The starting design was an 87-residue minibinder that sat against strands and neighbouring loops of its target, an oyster (Ostreidae) protein containing a fucolectin tachylectin-4 pentraxin-1 domain. All structures and binding effects here are model predictions, not experimental findings.

Target: MIMRFLTLIYFCLGHANVILSNADLKNVAYAKSVTLSSEFNTDRTFPGSKAVNGFLSDFAHTATEKYPWLRIDLGANYQVHEIEVFARSDCCDYQLHDLDVRVGHSINNLRLCGHFTGHTTVGGRIPVWCPQNVTGRYVQIQIVAGTSNVLSPAEVLVWGVHVN

Starting design: MKVIKEFKIDDDNKLVVIIEQDEKGKSKIEAALVNIETGEAKNKKVIKVKKKVDVDNLESYARRGYVRLPLEDENGKYIYDLYILLI

This is the structural model for those sequences.
């Protein structure tokens, strides 16, 4: 049964069930610490923090690698529901493609949350949904196709709920 | 033409998007986070594009702090989406 928010139907389910809507989720990635697998320039023009600063007009950028990644330290444990990755808005929409999203309590034990095949448009949006039981402190996005890539997200949003 | 769209975020805040289009199919888009009680605007962004905005099909993600604006060519054909993030 697909439920959006149905307090009038609680009697039909027999027991209280809490169904979290998108309205209850928060972007827990904002202003968090971000590590890139590498950085494009030595002058620090495109650090990982550009992916969590609330601006779609700039972006983080790795150096050229086969499978570049970006990892966010959320600073606490969250139940993660969805990750949204926005492509850079100036060009190069093919750079953001074929993403694995992983979530875990440690950088050495990340579980796959989901995958997106292909790419989007310039300034476009890539959503990735997680299974209901995915929790962690770390969220990693990684390009997993091709032989020579750069990872250049304008913004990464992580929709989650704090857990102890 | 000038179109104003408002999207409630919570009891205290809304997103306001103002779209002005000229006859050449160019658009100026102003967007801000607005306090409902005081009317104060913050995080204001101004975007100019050489495309029309499909003002009847804006998709609000206001509780996520962004809106999706479908862009069209001069003939009204969809091209791609513009996203504006305000929080």
């Amino acid at each position: 049964m697909i439920m959006r928010f149905l307090t009038l139907i609680y009697f039909c389910l027999g027991h209280a069930n809490v169904i979290l809507s998108n309205a209850d989720l928060k972007n827990v990635a904002y202003a968090k610490s971000v590590t890139l697998s590498s950085e494009f320039n030595t002058d620090r023009t495109f650090p990982g923090s550009k992916a969590v600063n609330g601006f779609l007009s700039d972006f983080a950028h790795t150096a050229t690698e086969k499978y570049p990644w970006l990892r966010i330290d959320l600073g606490a444990n969250y139940q993660v529901h969805e990750i949204e990755v926005f492509a850079r808005s100036d060009c190069c929409d093919y750079q953001l493609h074929d993403l694995d999203v992983r979530v875990g309590h440690s950088i050495n034990n990340l579980r796959l949350c989901g995958h997106f095949t292909g790419h989007t448009t310039v300034g476009g949006r890539i959503p990735v949904w997680c299974p209901q039981n995915v929790t962690g402190r770390y969220v990693q996005i990684q390009i997993v196709a091709g032989t020579s890539n750069v990872l250049s997200p304008a913004e990464v949003l992580v929709w989650g709920v704090h857990v102890n | 033409m000038k179109v104003i769209k408002e999207f409630k975020i919570d009891d205290d805040n809304k997103l306001v998007v103002i779209i002005e289009q000229d006859e050449k199919g160019k658009s100026k888009i102003e967007a801000a986070l607005v306090n409902i009680e005081t009317g104060e605007a913050k995080n204001k962004k101004v975007i100019k594009v050489k495309k029309k905005v499909d003002v009847d099909n804006l998709e609000s993600y206001a509780r996520r702090g962004y809106v999706r604006l479908p862009l069209e060519d001069e003939n009204g054909k969809y091209i791609y989406d513009l996203y504006i993030l305000l929080i």

The binder's R64 and Y66 met a charged patch around the target's E82, E84 and R125. Along one binder strand, Y80, Y83 and L85 lay against the target, while the binder's K45 hydrogen-bonded to the backbone of target G54 and leaned on F55.

## Mutant 1: R64->Y, Y83->D

The binder's loop residue R64 formed salt bridges with the target's E82 and E84 and rested on W159, close to the like-charged R125. Binder Y83 lay against target F86, G124 and R125. Due to these swaps, the predicted interaction was badly undermined. No reliable pose emerged, perhaps because both the salt bridges and a packing ring were gone.

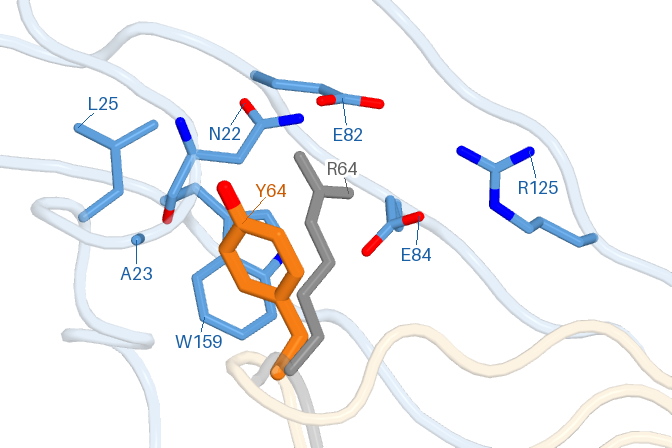
R64->Y on the earlier pose, with the old side chain gray, the new one orange, and target residues including E82, E84 and W159 blue. Each close-up shows one of several predicted models, with close polar atoms joined by dashes; the text goes by what most predictions agree on, which may be fewer bonds.

## Mutant 2: R64->N, D81->G

The salt-bridging R64 became asparagine, and binder D81, which grazed target V122, became glycine. The modelled interaction suffered greatly, and the binder's placement was uncertain. Asparagine is short and neutral, but glycine may also have loosened the strand.

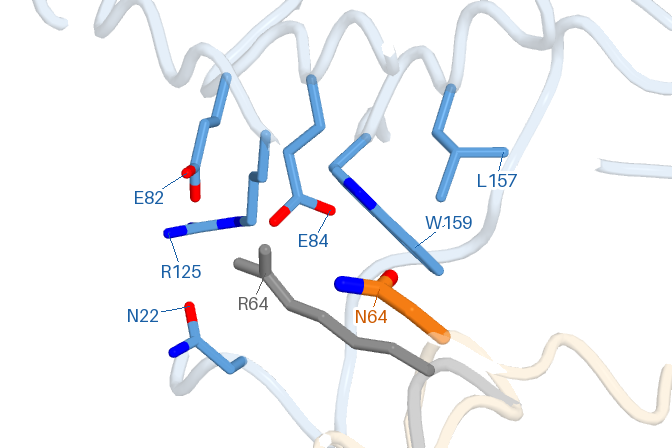
R64->N on the earlier pose, near target E82, E84 and W159.

## Mutant 3: R64->K, Y83->R

Lysine kept the binder's positive charge facing target E82 and E84, while arginine replaced the ring beside F86. The prediction was a large loss in affinity, with no dependable pose. Lysine lacks arginine's forked hydrogen-bonding tip, and R83 could have repelled target R125.

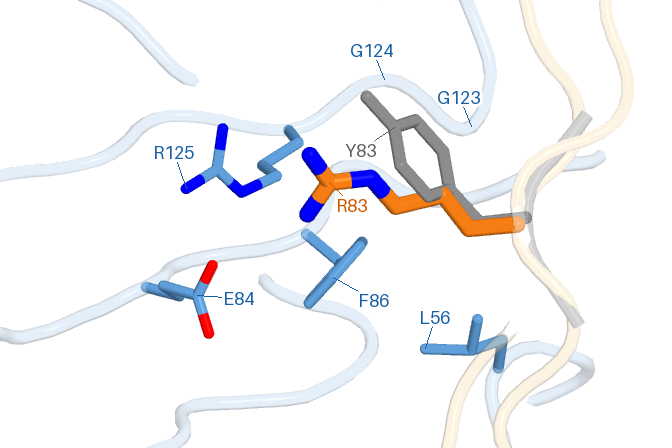
Y83->R on the earlier pose, near target F86, G124 and R125.

## Mutant 4: Y83->F, L85->D

Binder Y83 kept its ring beside target F86 but lost its hydroxyl. Binder L85 had nestled against target G54, L56 and E155. These swaps severely undermined the predicted interaction and left the pose unresolved. An aspartate near E155 is a plausible culprit, though the hydroxyl may have mattered too.

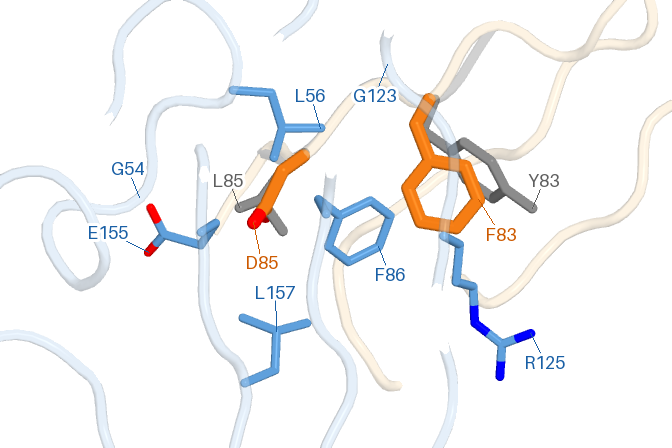
Y83->F and L85->D on the earlier pose, near target L56, F86 and E155.

## Mutant 5: Y83->H

This lone swap changed the ring lying against target F86, G124 and R125. The computed interaction suffered, and no convincing pose was found. Histidine, smaller and more polar, probably covered that surface less well.

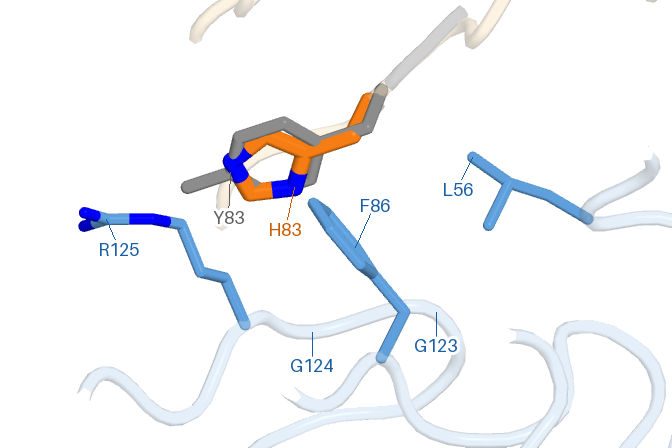
Y83->H beside target F86, G124 and R125.

## Mutant 6: R63->E, L85->N

Binder R63 brushed target A23 from a loop, and L85 sat against G54, L56 and E155. Modelling gave a loss in affinity and an uncertain placement. Asparagine may have suited L56 poorly, although the charge reversal at 63 could share the blame.

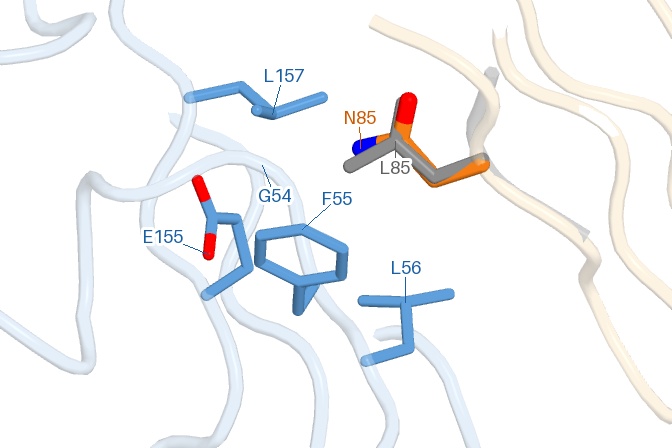
L85->N on the earlier pose, near target G54, L56 and E155.

## Mutant 7: Y61->H, Y80->S

Binder Y61 skimmed target R125, and Y80 rested on T121. Due to these swaps, the predicted interaction was reinforced, and this became the working design. The pose shifted, and neither new residue held a steady target contact. The contacts don't explain the gain, but both rings were evidently dispensable.

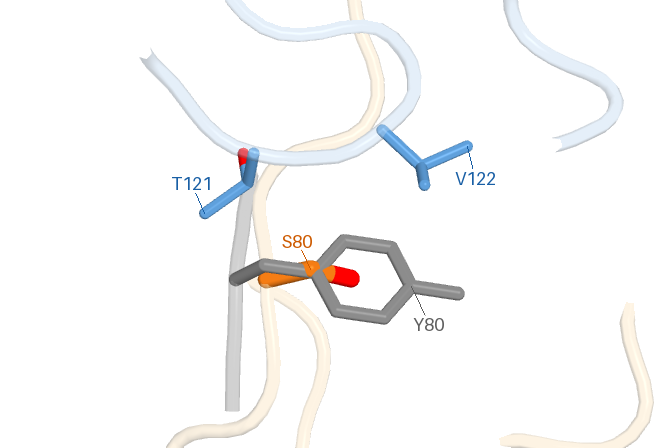
Y80->S near target T121 and V122.

## Mutant 8: R63->G, Y66->E

Binder R63 lightly touched target A23. The strand residue Y66 hydrogen-bonded to target E84 and R125 while lying against E84, F86 and L157. Compared with the working design, the modelled interaction suffered heavily, with no trustworthy pose. Glutamate would remove the ring and risk repelling E84, while glycine may have slackened the loop.

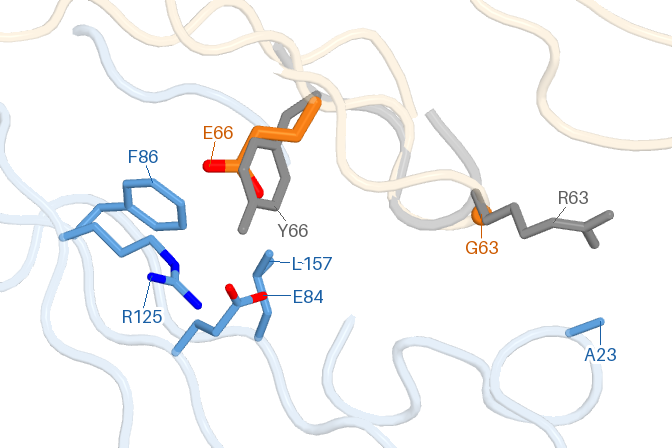
Y66->E and R63->G on the earlier pose, near target A23, E84, F86 and R125.

## Mutant 9: Y83->D, L85->Y

Binder Y83 still covered target F86, G124 and R125, and L85 now touched G54 and L56. The result was a steep loss in predicted affinity and an unresolved pose. Aspartate probably could not replace the ring's packing, and tyrosine may have been too bulky at 85.

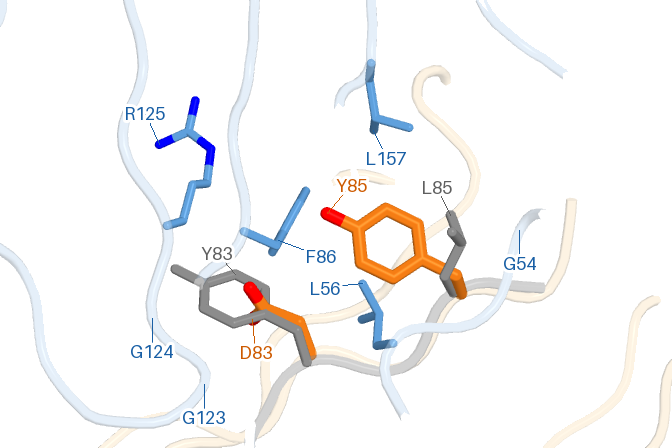
Y83->D and L85->Y on the earlier pose, near target L56, F86 and R125.

## Mutant 10: R63->W, Y66->K

Tryptophan replaced the arginine grazing target A23, and lysine replaced the tyrosine bonded to E84 and R125. The swaps deeply undermined the computed interaction, and the binder could not be placed reliably. Lysine might suit E84 but would face R125 and offer F86 no ring. Tryptophan's bulk may also have hurt.

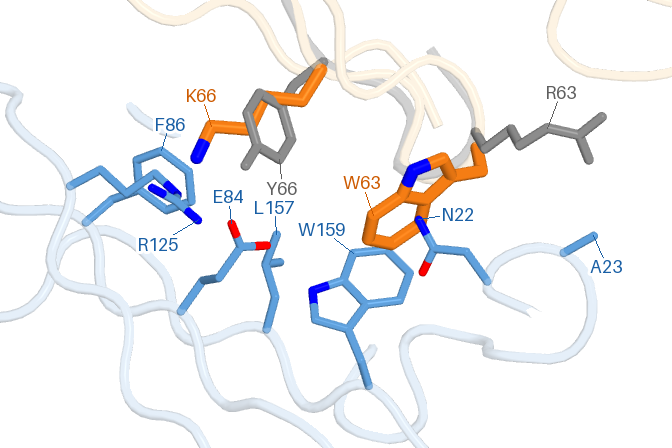
Y66->K and R63->W on the earlier pose, near target A23, E84, F86 and R125.

## Mutant 11: R64->G, Y66->L

Both binder residues had bonded to target E84, R64 through its charge and Y66 through a hydrogen bond. The predicted interaction suffered severely, leaving the pose in doubt. Neither replacement has a polar side chain, so the charged patch likely lost its partners.

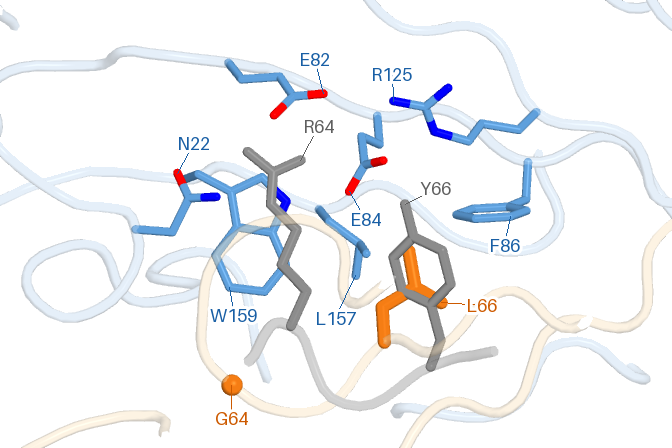
Y66->L and R64->G near target E82, E84, F86 and R125.

## Mutant 12: R64->V, Y83->L

Aliphatic side chains replaced the arginine paired with target E82 and E84 and the tyrosine against F86. The model returned a large loss in affinity and no credible pose. Hydrophobicity alone apparently could not stand in for this combination of charge and ring.

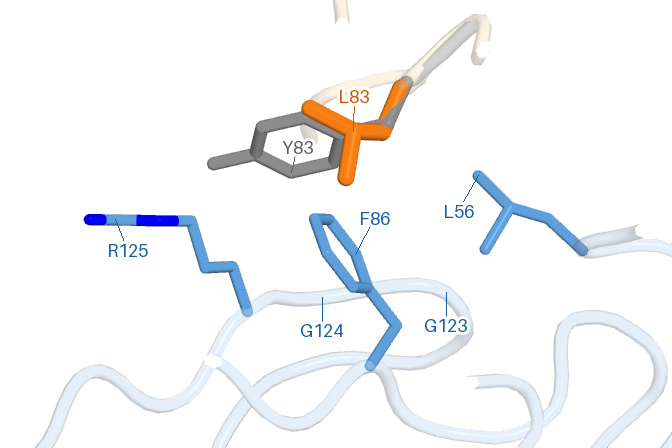
Y83->L on the earlier pose, near target F86, G124 and R125.

## Mutant 13: S80->R

Binder S80 had no lasting contact with the target. Due to this swap, the predicted interaction was reinforced, and R80 joined the working design. It rested on target T121, and binder K45 regained contact with F55. Arginine's length probably bridged a gap that serine could not.

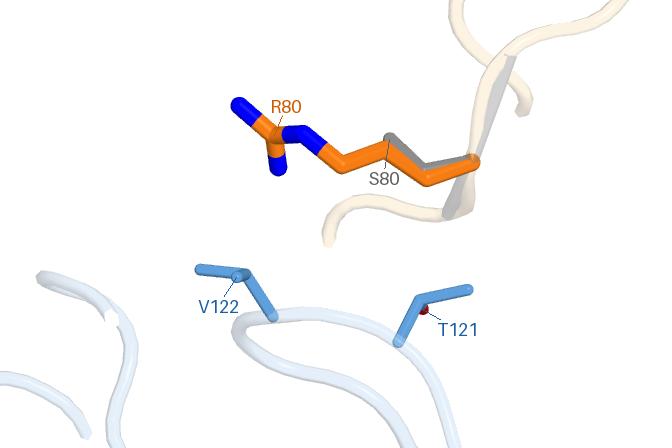
S80->R near target T121 and V122, with the old binder laid onto the new pose.

## Mutant 14: A62->Y, R63->A

In the binder's loop, A62 made no steady target contact and R63 just reached target A23. The modelled interaction suffered badly. The pose shifted, with Y62 finding no steady partner and A63 merely brushing target I19 and W159. Reshaping this loop may have disturbed the neighbouring R64.

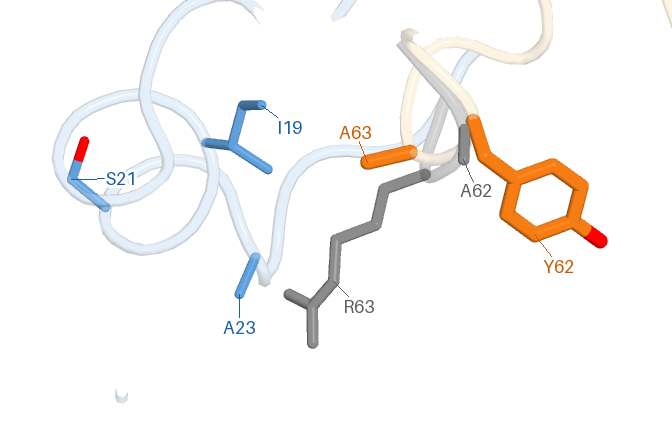
A62->Y and R63->A near target I19, S21 and A23.

## Mutant 15: H61->L, Y83->Q

Binder H61 had no persistent target contact, whereas Y83 lay on F86, G124 and R125. The prediction was a sharp loss in affinity, without a reliable pose. Trading the ring for a flexible amide is the likelier cause, though the swaps were not separated.

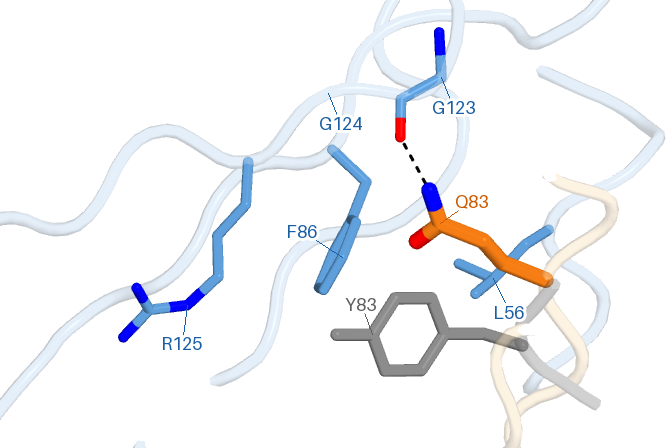
Y83->Q beside target F86, G124 and R125.

## Mutant 16: K45->R, S60->A

Binder K45 leaned on target F55, and S60 held no steady contact. These swaps reinforced the predicted interaction, and both entered the working design. R45 kept the F55 contact and hydrogen-bonded to the G54 backbone, as lysine had at the start, while A60 made no steady contact. Arginine's longer reach may have helped, but so might alanine's effect on the fold.

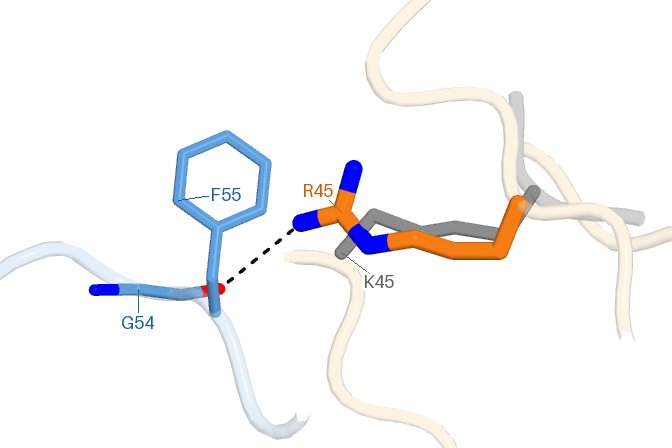
K45->R beside target G54 and F55.

## Mutant 17: Y83->R, L85->E

Binder Y83 touched target F86, G124 and R125, and L85 touched G54, L56 and E155. The computed interaction suffered greatly, and no firm pose emerged. Each swap may have brought like charges together, R83 with R125 and E85 with E155.

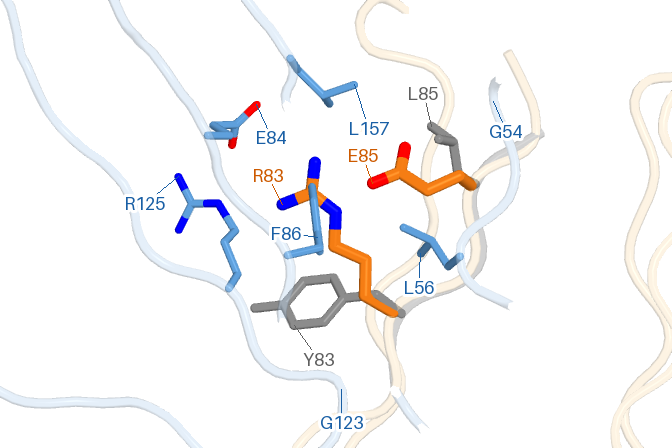
Y83->R and L85->E on the earlier pose, near target L56, F86 and R125.

## Mutant 18: Y83->L

Leucine alone replaced the tyrosine against target F86, G124 and R125. Predicted affinity fell steeply, and the placement was uncertain. As with histidine, the result suggests that this surface needs a broad, flat ring.

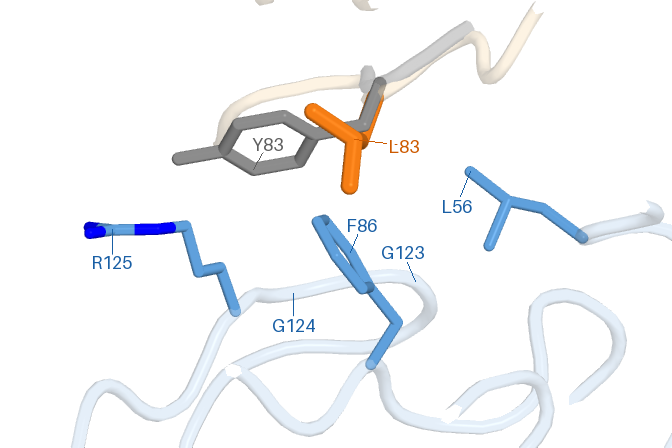
The single Y83->L swap on the earlier pose, near target F86, G124 and R125.

## What this target wants

The best design was mutant 16, carrying K45->R, S60->A, Y61->H and Y80->R relative to the start. Its predicted binding was far better than the starting design's, and its interface was modelled with confidence.

Final design: MKVIKEFKIDDDNKLVVIIEQDEKGKSKIEAALVNIETGEAKNKRVIKVKKKVDVDNLEAHARRGYVRLPLEDENGKYIRDLYILLI

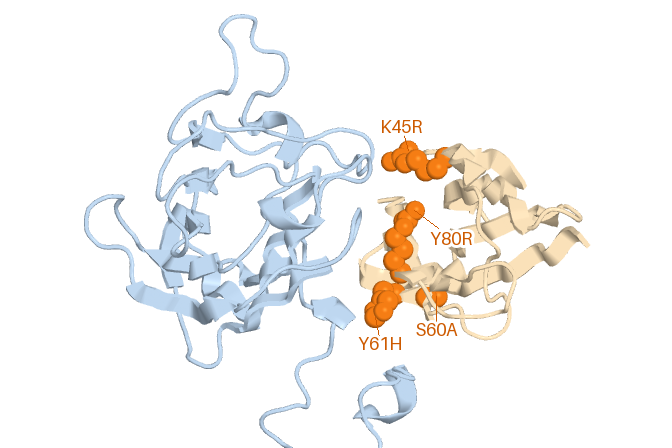
The final complex, with the target pale blue, the binder pale orange, and side chains that differ from the start as orange spheres.

The predictions favored keeping the binder's central contacts. Tyrosine at 83, against target F86, G124 and R125, had the most direct support, since lone swaps to histidine and leucine both lowered predicted affinity. They also favored arginine at 64 for E82 and E84, tyrosine at 66 for hydrogen bonds to E84 and R125 and packing against F86 and L157, and leucine at 85 beside G54 and L56. Those positions were only changed in pairs, so their individual importance is less certain.

The modelled gains came at the edges, where the best design had arginine at 80 reaching target T121 and arginine at 45 meeting G54 and F55. The predictions argued against losing the rings at 66 and 83, putting acids near target E84 or E155, adding positive charge at 66 or 83 beside R125, and remodelling the binder's loop from 62 to 64.